# Side-chain changes in a nanobody against a bacterial nucleotidyltransferase domain

The target was a bacterial polymerase beta nucleotidyltransferase domain-containing protein, possibly just one domain of it. The site took in its N-terminal helix, a second helical stretch and nearby loops.

Target sequence: MDMECLKKEILKRLDPLEPEAIIIFGSHAWGNPGNDSDLDIYVVTNDDFIPQNYKEKKEITLKVSRAIRDLQRHIPIDIMTHTKKMHQKFVEMNTLFSQSIMQKGIRLK

Starting binder, a 115-residue nanobody: QLQLVESGGGLVQAGGSMRLSCAASRNIRGLLMGWHRQAPGKQRELVAKIFFESTDYADSVKGRFTISRDNTKNTVYLQMNSLKVEDTAVYYCAAENLRSKTSYWGQGTQVTVSS

Modelled complex:
């Protein structure tokens, strides 16, 4: 996949949300993506709270997904979204998954 | 199926300008569009590419060439300024569907830059 133009289009759409981080992970970052592989993107928003219910969690994820939806029509994209507080806990858990994202992921921001 | 037809090539003096056009038979909005070139005895090389509004260029043409698109006309352009003899090549328009990874190529248009 041609990553340079794709990175620019992702940044153009997500930068107005002022995210703390944007990271490509999974097969496009450290593997061999197949024809049907989704592009995996981890977004850390600038929100400084932990969602307490489904509505709050949905609001956080929807603002990110809406920003990138027109691109998703042409590229299969999976988005994982965390607030800053959720991200802090995710990193502190120090799982193999969190380590892979933080060490092997391709940072766009 | 997508058909691509290049036009606008020809002979130009060094330092001159030329604009290439690539007409597509179908909507190109979600495609990665690009220009490649092949000089005699050399491998085909990427010159410029555009995806939505984002562009990228080979170092050898940066600052001199501009890729653009008009989605209402299904057309991609390459504006070439400050042309050099080493820009002499057959220029090919290409399209790629990033989801299916299918590529489409035009037949090419000759650009000859004389000193």
């Amino acid at each position: 996949m041609d990553m340079e133009c794709l990175k620019k289009e992702i940044l153009k759409r997500l930068d107005p949300l002022e995210p703390e981080a944007i990271i490509i992970f999974g097969s496009h970052a450290w593997g061999n993506p197949g024809n049907d592989s989704d592009l995996d993107i981890y977004v850390v928003t600038n929100d400084d709270f932990i969602p307490q219910n489904y509505k709050e969690k949905k609001e956080i994820t929807l603002k990110v997904s809406r920003a990138i939806r027109d691109l998703q029509r042409h590229i299969p994209i999976d988005i994982m979204t965390h607030t800053k507080k959720m991200h802090q806990k995710f990193v502190e858990m120090n799982t193999l998954f969190s380590q892979s994202i933080m060490q092997k992921g391709i940072r766009l921001k | 199926q997508l058909q691509l037809v290049e036009s606008g090539g020809g002979l130009v003096q060094a330092g001159g300008s030329m604009r290439l056009s690539c007409a597509a038979s179908r909507n190109i909005r979600g495609l990665l569009m690009g220009w490649h070139r092949q000089a005699p005895g050399k491998q085909r090389e990427l010159v410029a590419k555009i995806f939505f509004e984002s562009t990228d260029y080979a170092d050898s043409v940066k600052g001199r060439f501009t890729i653009s698109r008009d989605n209402t006309k299904n057309t991609v352009y390459l504006q070439m300024n400050s042309l050099k003899v080493e820009d002499t090549a057959v220029y090919y328009c290409a399209a790629e569907n990033l989801r299916s990874k299918t590529s489409y190529w035009g037949q090419g248009t000759q650009v000859t830059v004389s000193s």

Numbering runs sequentially along each chain, without an antibody scheme. On the target, nonpolar C5, L6, L71 and I75 lay among charged residues such as D2, E4, K8, E9, K12 and D70. All structures and outcomes here are model predictions, and experiments might show otherwise. Each mutant was compared with the parent sequence, meaning the best design up to that point.

## F51D and T55I

In the binder's CDR2, F51 rested against target C5, L6, E9, L71 and I75, while T55 made a backbone hydrogen bond to target K8. Changing them to aspartate and isoleucine brought a large predicted loss. The mutant could not be placed reliably on the target. A carboxylate among nonpolar residues and beside E9 was probably costly, although T55I may have contributed.

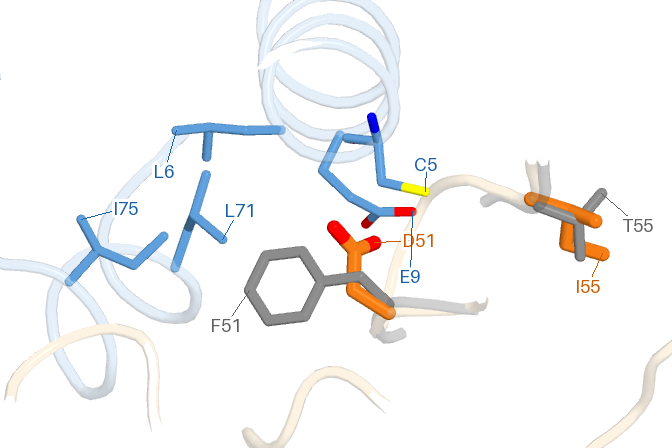
F51D and T55I laid onto the parent's pose near target C5, L6, E9, L71 and I75, with old side chains gray, new ones orange and target residues blue. Dashes in these pictures mark polar contacts in a single prediction; the text goes by what most predictions agree on, which may be fewer bonds.

## F52Y

This change added a hydroxyl to binder F52, whose ring touched target E9, L71 and H74. The result was a predicted loss. Y52 kept E9 and L71 but lost H74. Elsewhere, binder L32 and F51 parted from target D2 and C5, respectively, while binder R99 gained a backbone hydrogen bond with H74. Accommodating the hydroxyl may have shifted the whole interface.

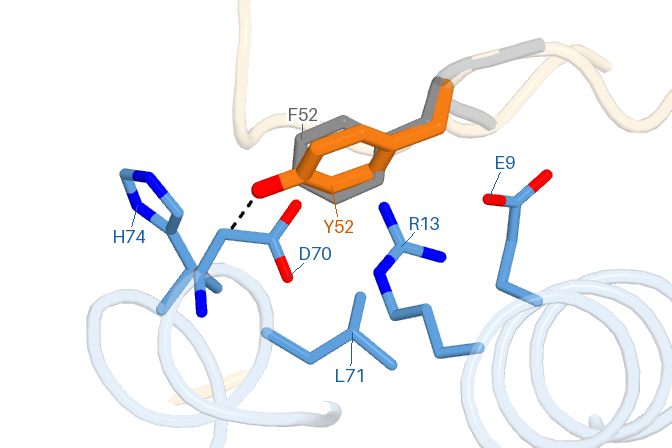
F52Y with target E9, R13, D70, L71 and H74.

## L32V and E53R

Binder L32, in CDR1, lay against target D2, and binder E53 formed a salt bridge with target K12 and a backbone hydrogen bond to E9. Shortening the first and reversing the charge of the second caused a large predicted loss, leaving no dependable model of the complex. Arginine would be expected to repel K12, but its effect was not separated from the valine's.

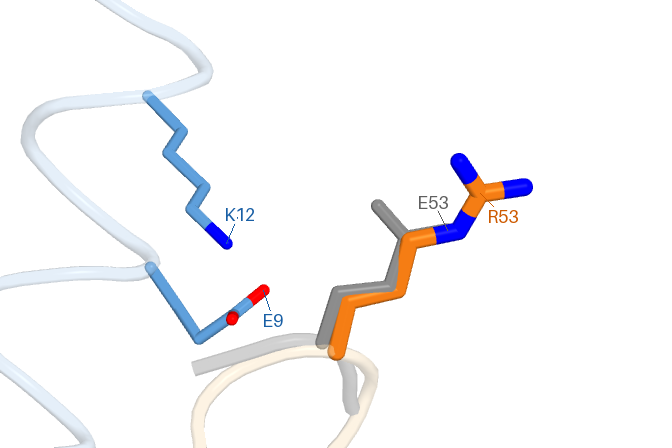
E53R with target E9 and K12.

## F52H

Histidine replaced the binder's phenyl ring next to target E9, L71 and H74. A large predicted loss followed from this change alone. The new contacts were uncertain, but a smaller, more polar ring was probably a poor partner for L71.

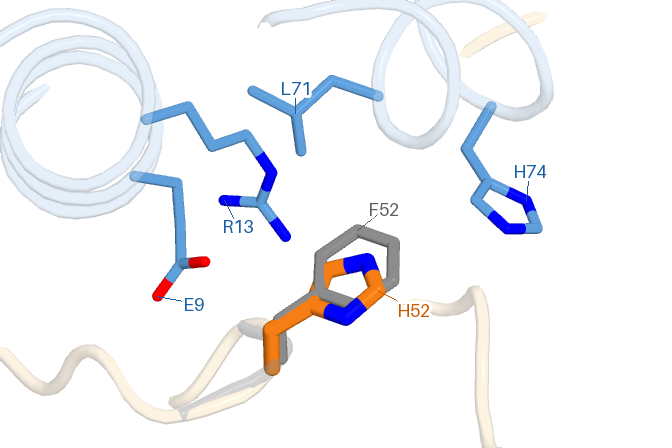
F52H beside target E9, R13, L71 and H74.

## F52W and S54Q

This mutant enlarged both F52 and S54 of the binder. The serine had nestled against target C5, K8 and E9, hydrogen bonding to E9 through both backbone and side chain. The pair gave a predicted loss, with no trustworthy placement. Either residue may have been too bulky, and glutamine may not have reproduced the serine's short-range bond.

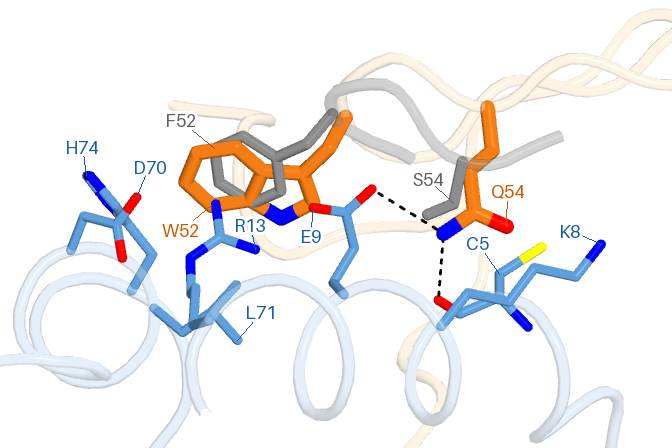
F52W and S54Q with target C5, K8, E9, L71 and H74.

## S54Y and T55Y

Tyrosines replaced binder S54 and T55, which had hydrogen bonded to target E9 and K8, respectively. The predicted loss was large, and the mutant's position on the target was unresolved. This stretch of CDR2 ran close to the helix and plausibly lacked room for two large rings.

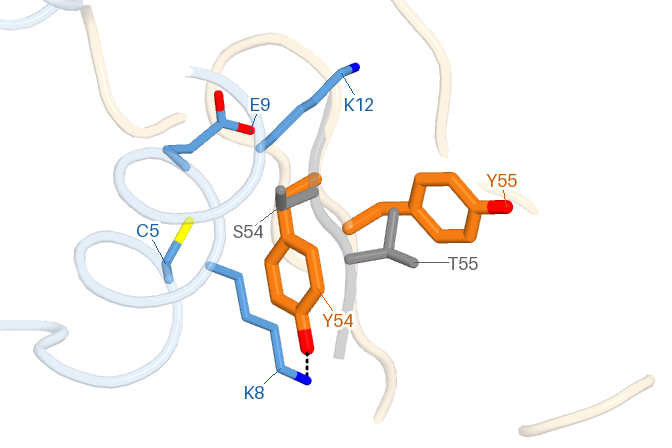
S54Y and T55Y near target C5, K8, E9 and K12.

## F51L and D56Y

Binder F51, on the target's nonpolar patch, became leucine, and binder D56, which only grazed target E4 and C5, became tyrosine. Together they produced a predicted gain, and both entered the parent sequence.

L51 retained target C5, L6, E9 and I75 while giving up L71. Y56 settled against E4, and binder K49 gained a salt bridge to that same glutamate. Removing a negative charge near E4 probably helped, and leucine may have fitted the patch more easily, but neither change was tested alone.

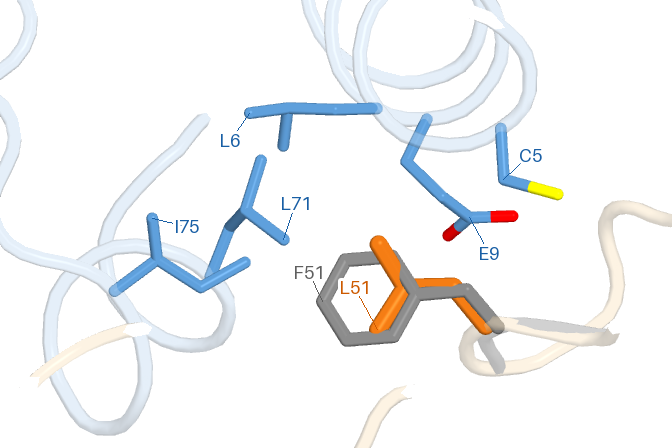
F51L with target C5, L6, E9, L71 and I75.

## L51H and T55I

Histidine replaced binder L51, which contacted target C5, L6, E9 and I75, and isoleucine again replaced T55 beside target K8. This mutant suffered a large predicted loss and had no reliable bound structure. As with aspartate, a polar group at position 51 probably suited the patch poorly. Both mutants also carried T55I, however, so the isoleucine remained a possible cause.

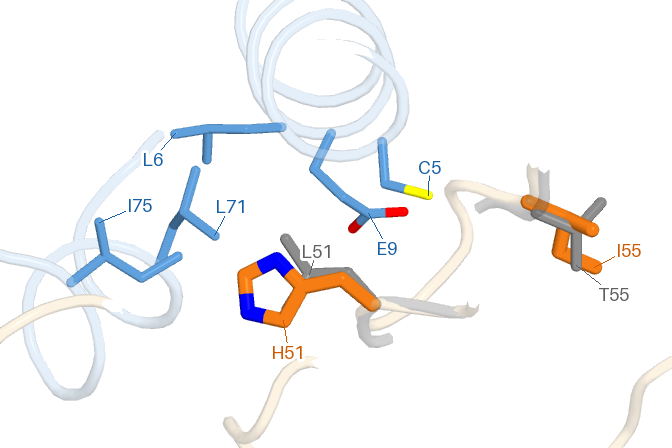
L51H and T55I laid onto the parent's pose, with target C5, L6, E9, L71 and I75.

## R29K and K101G

In the parent sequence, R29 of CDR1 formed a salt bridge with target D70, and K101 of CDR3 touched target N35. Changing them to lysine and glycine left predicted binding about level, and neither change was kept. K29 leaned on target H74 instead of pairing with D70, and G101 made no lasting contact. The original contacts therefore seemed to contribute little, unless opposing effects cancelled.

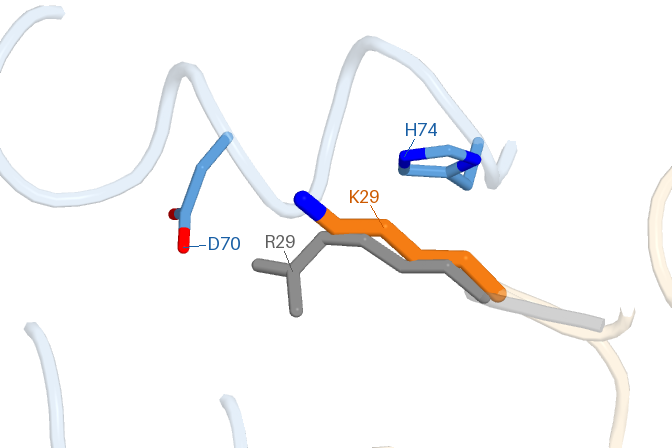
R29K with target D70 and H74.

## S54N and Y56R

Binder S54, the hydrogen-bonding partner of target E9, became asparagine, while Y56, lying on target E4, became arginine. The outcome was a large predicted loss, and no contacts could be assigned with confidence. Although arginine might seem a natural partner for E4, any attraction may have been outweighed by removing the ring or crowding the serine's place.

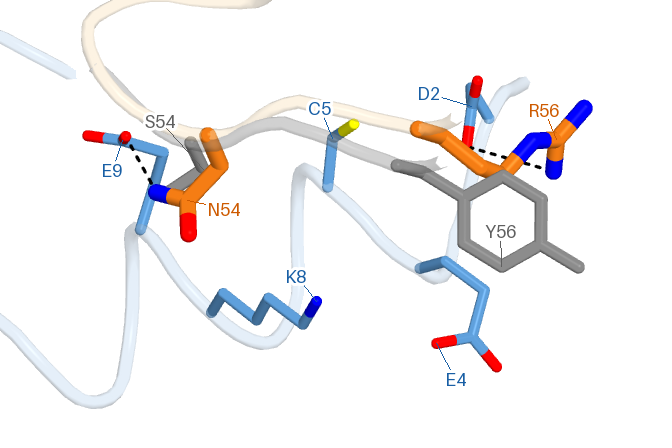
S54N and Y56R near target D2, E4, C5, K8 and E9.

## K49V and T55H

Binder K49 formed salt bridges with target D2 and E4, and T55 bonded to target K8 through its backbone. Substituting valine and histidine led to a large predicted loss. H55 preserved the backbone bond, whereas V49 merely brushed target C5. Losing the positive charge between two acidic residues was the likelier explanation, though the histidine could have added to it.

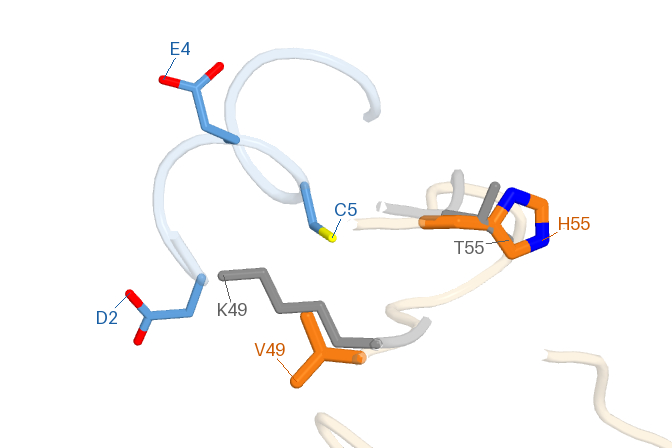
K49V and T55H with target D2, E4 and C5.

## L98Y

In CDR3, binder L98 touched target I75. Tyrosine here yielded a predicted gain and was carried forward. Y98 kept I75, extended to target M1 and D2, and hydrogen bonded to the backbone of D2. Its ring apparently preserved the nonpolar contact while holding a hydroxyl within reach of the target's N-terminus.

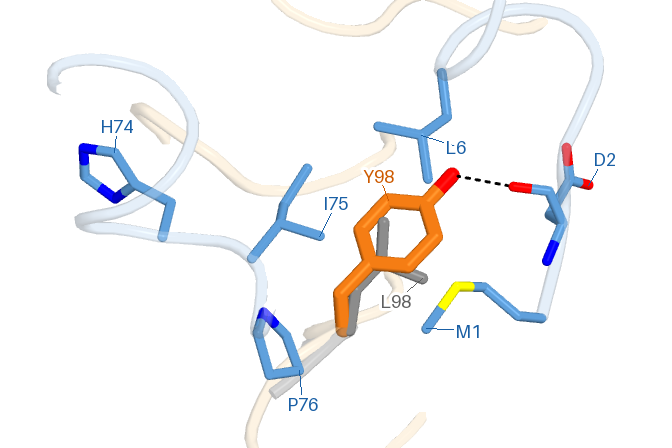
L98Y with target M1, D2, L6, H74, I75 and P76.

## Y98N

Asparagine then replaced binder Y98, which spanned target M1, D2 and I75. A large predicted loss resulted. N98 touched only I75, and binder L32 lost its contact with target C5. Asparagine can form hydrogen bonds, but it was probably too short to reach D2 and too polar to suit I75.

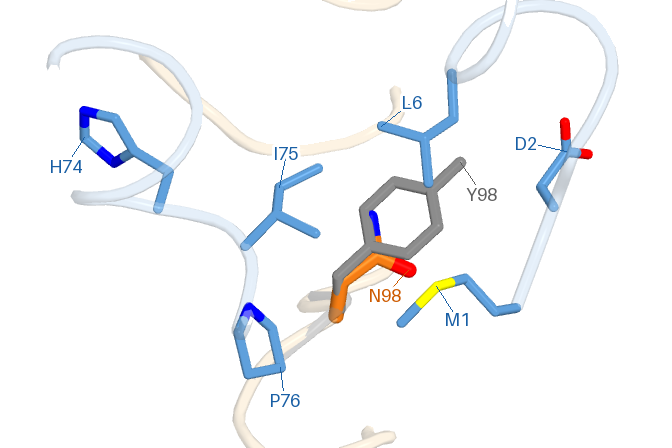
Y98N beside target M1, D2, L6, H74, I75 and P76.

## Y56H and K101Y

Binder Y56 lay against target E4, while K101 now touched target N35 and hydrogen bonded to the backbones of G34 and N35. Histidine and tyrosine in their places gave a predicted loss. H56 still met E4, but Y101 contacted target M1 instead. Binder R29 also lost its salt bridge to D70, and binder R99 its bond to the backbone of target Q72. The binder may have shifted, though which change was responsible was unclear.

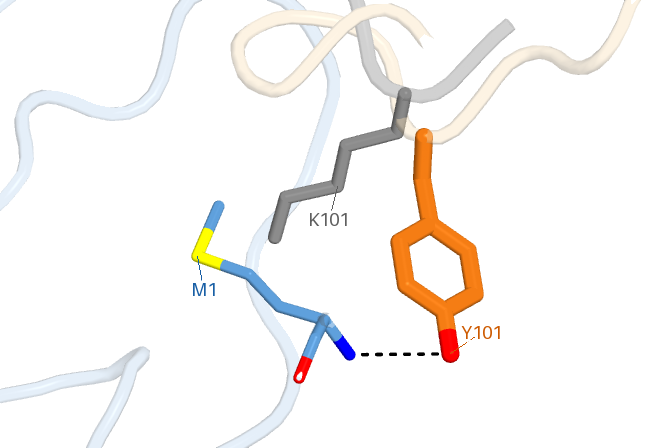
K101Y near target M1, with the old binder laid onto the new pose.

## R29H and L51F

Binder R29, which paired with target D70 and touched H74, became histidine, and L51 on the nonpolar patch reverted to phenylalanine. This combination showed a large predicted loss. H29 only skimmed H74, and F51 regained target L71 but lost L6. Binder L32 came away from target C5, although R99 gained a bond to the backbone of target I75. Since the D70 salt bridge had been given up earlier without evident cost, the bulkier residue at 51 was a plausible cause, but not an isolated one.

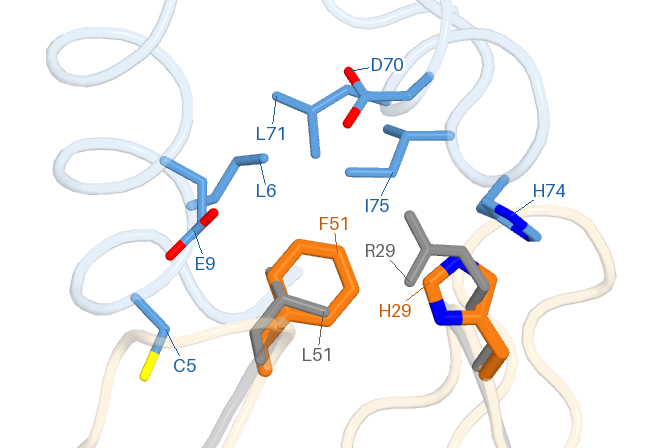
L51F and R29H with target C5, L6, E9, D70, L71, H74 and I75.

## T55P and S100T

Proline replaced binder T55, with its backbone bond to target K8, and threonine replaced S100, a CDR3 residue with no persistent target contact. The mutant registered a predicted gain and became the parent sequence. P55 kept the bond, as proline can through its carbonyl, and T100 still had no steady partner, so the contacts did not explain the result. Proline may have stiffened CDR2 in a useful shape, though S100T could also have mattered.

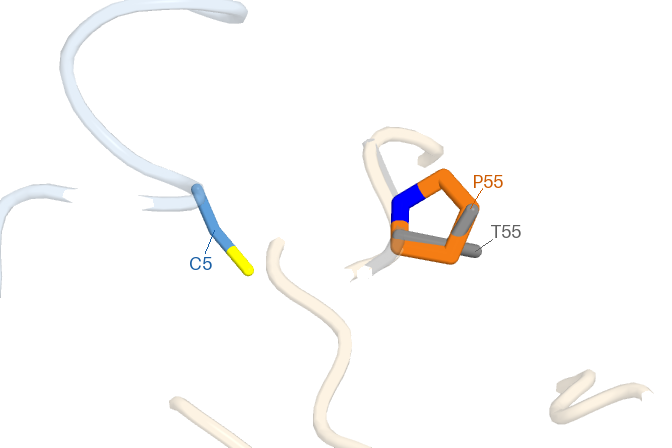
T55P with target C5.

## Y98L

Binder Y98, still contacting target M1, D2 and I75, was returned to leucine. The reversal brought a predicted loss. L98 touched M1 and I75 but neither contacted D2 nor bonded to its backbone. A close approach between two negative charges, binder E96 and target D2, also disappeared, which suggested that the tyrosine's interactions were worth more than that relief.

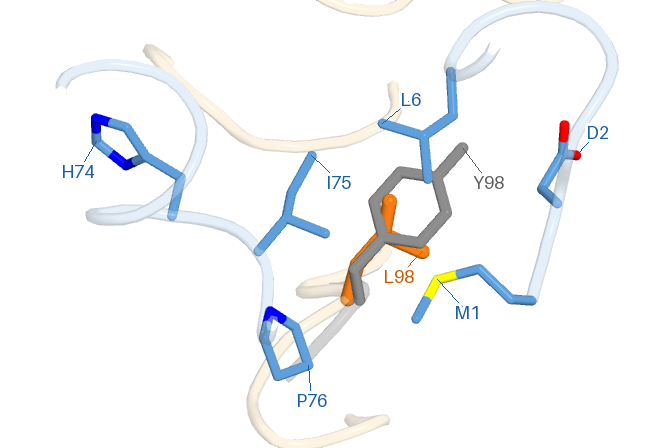
Y98L with target M1, D2, L6, H74, I75 and P76.

## The design with F51L, T55P, D56Y, L98Y and S100T

The best design overall carried these five changes. It showed a large predicted gain over the start, and its interface was modelled with confidence.

Final sequence: QLQLVESGGGLVQAGGSMRLSCAASRNIRGLLMGWHRQAPGKQRELVAKILFESPYYADSVKGRFTISRDNTKNTVYLQMNSLKVEDTAVYYCAAENYRTKTSYWGQGTQVTVSS

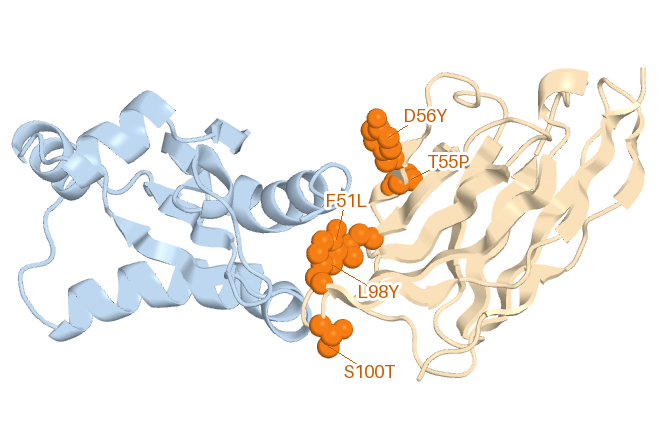
The whole final complex, with the target pale blue, the binder pale orange and side chains that differ from the start as orange spheres.

## What this target wants from a binder

The predictions favored a CDR2 fitted closely to the target's N-terminal helix. That meant a positive K49 between target D2 and E4, a nonpolar leucine at 51, phenylalanine at 52 against L71 and H74, and tyrosine at 56 on E4. An acidic E53 facing target K12, a small S54 bonding to E9 and proline at 55 completed the loop. Of these positions, only 52 was tested alone.

In CDR3, the predictions favored tyrosine at 98, long enough to link target I75 with the backbone of D2. Binder positions 29 and 101 appeared more tolerant, though not of every pairing.

The clearest changes to avoid were tyrosine or histidine at 52 and shorter residues at 98. On the weaker evidence of paired changes, the predictions also disfavored polar residues at 51, larger ones at 54, a positive charge at 53 and removal of the charge at 49.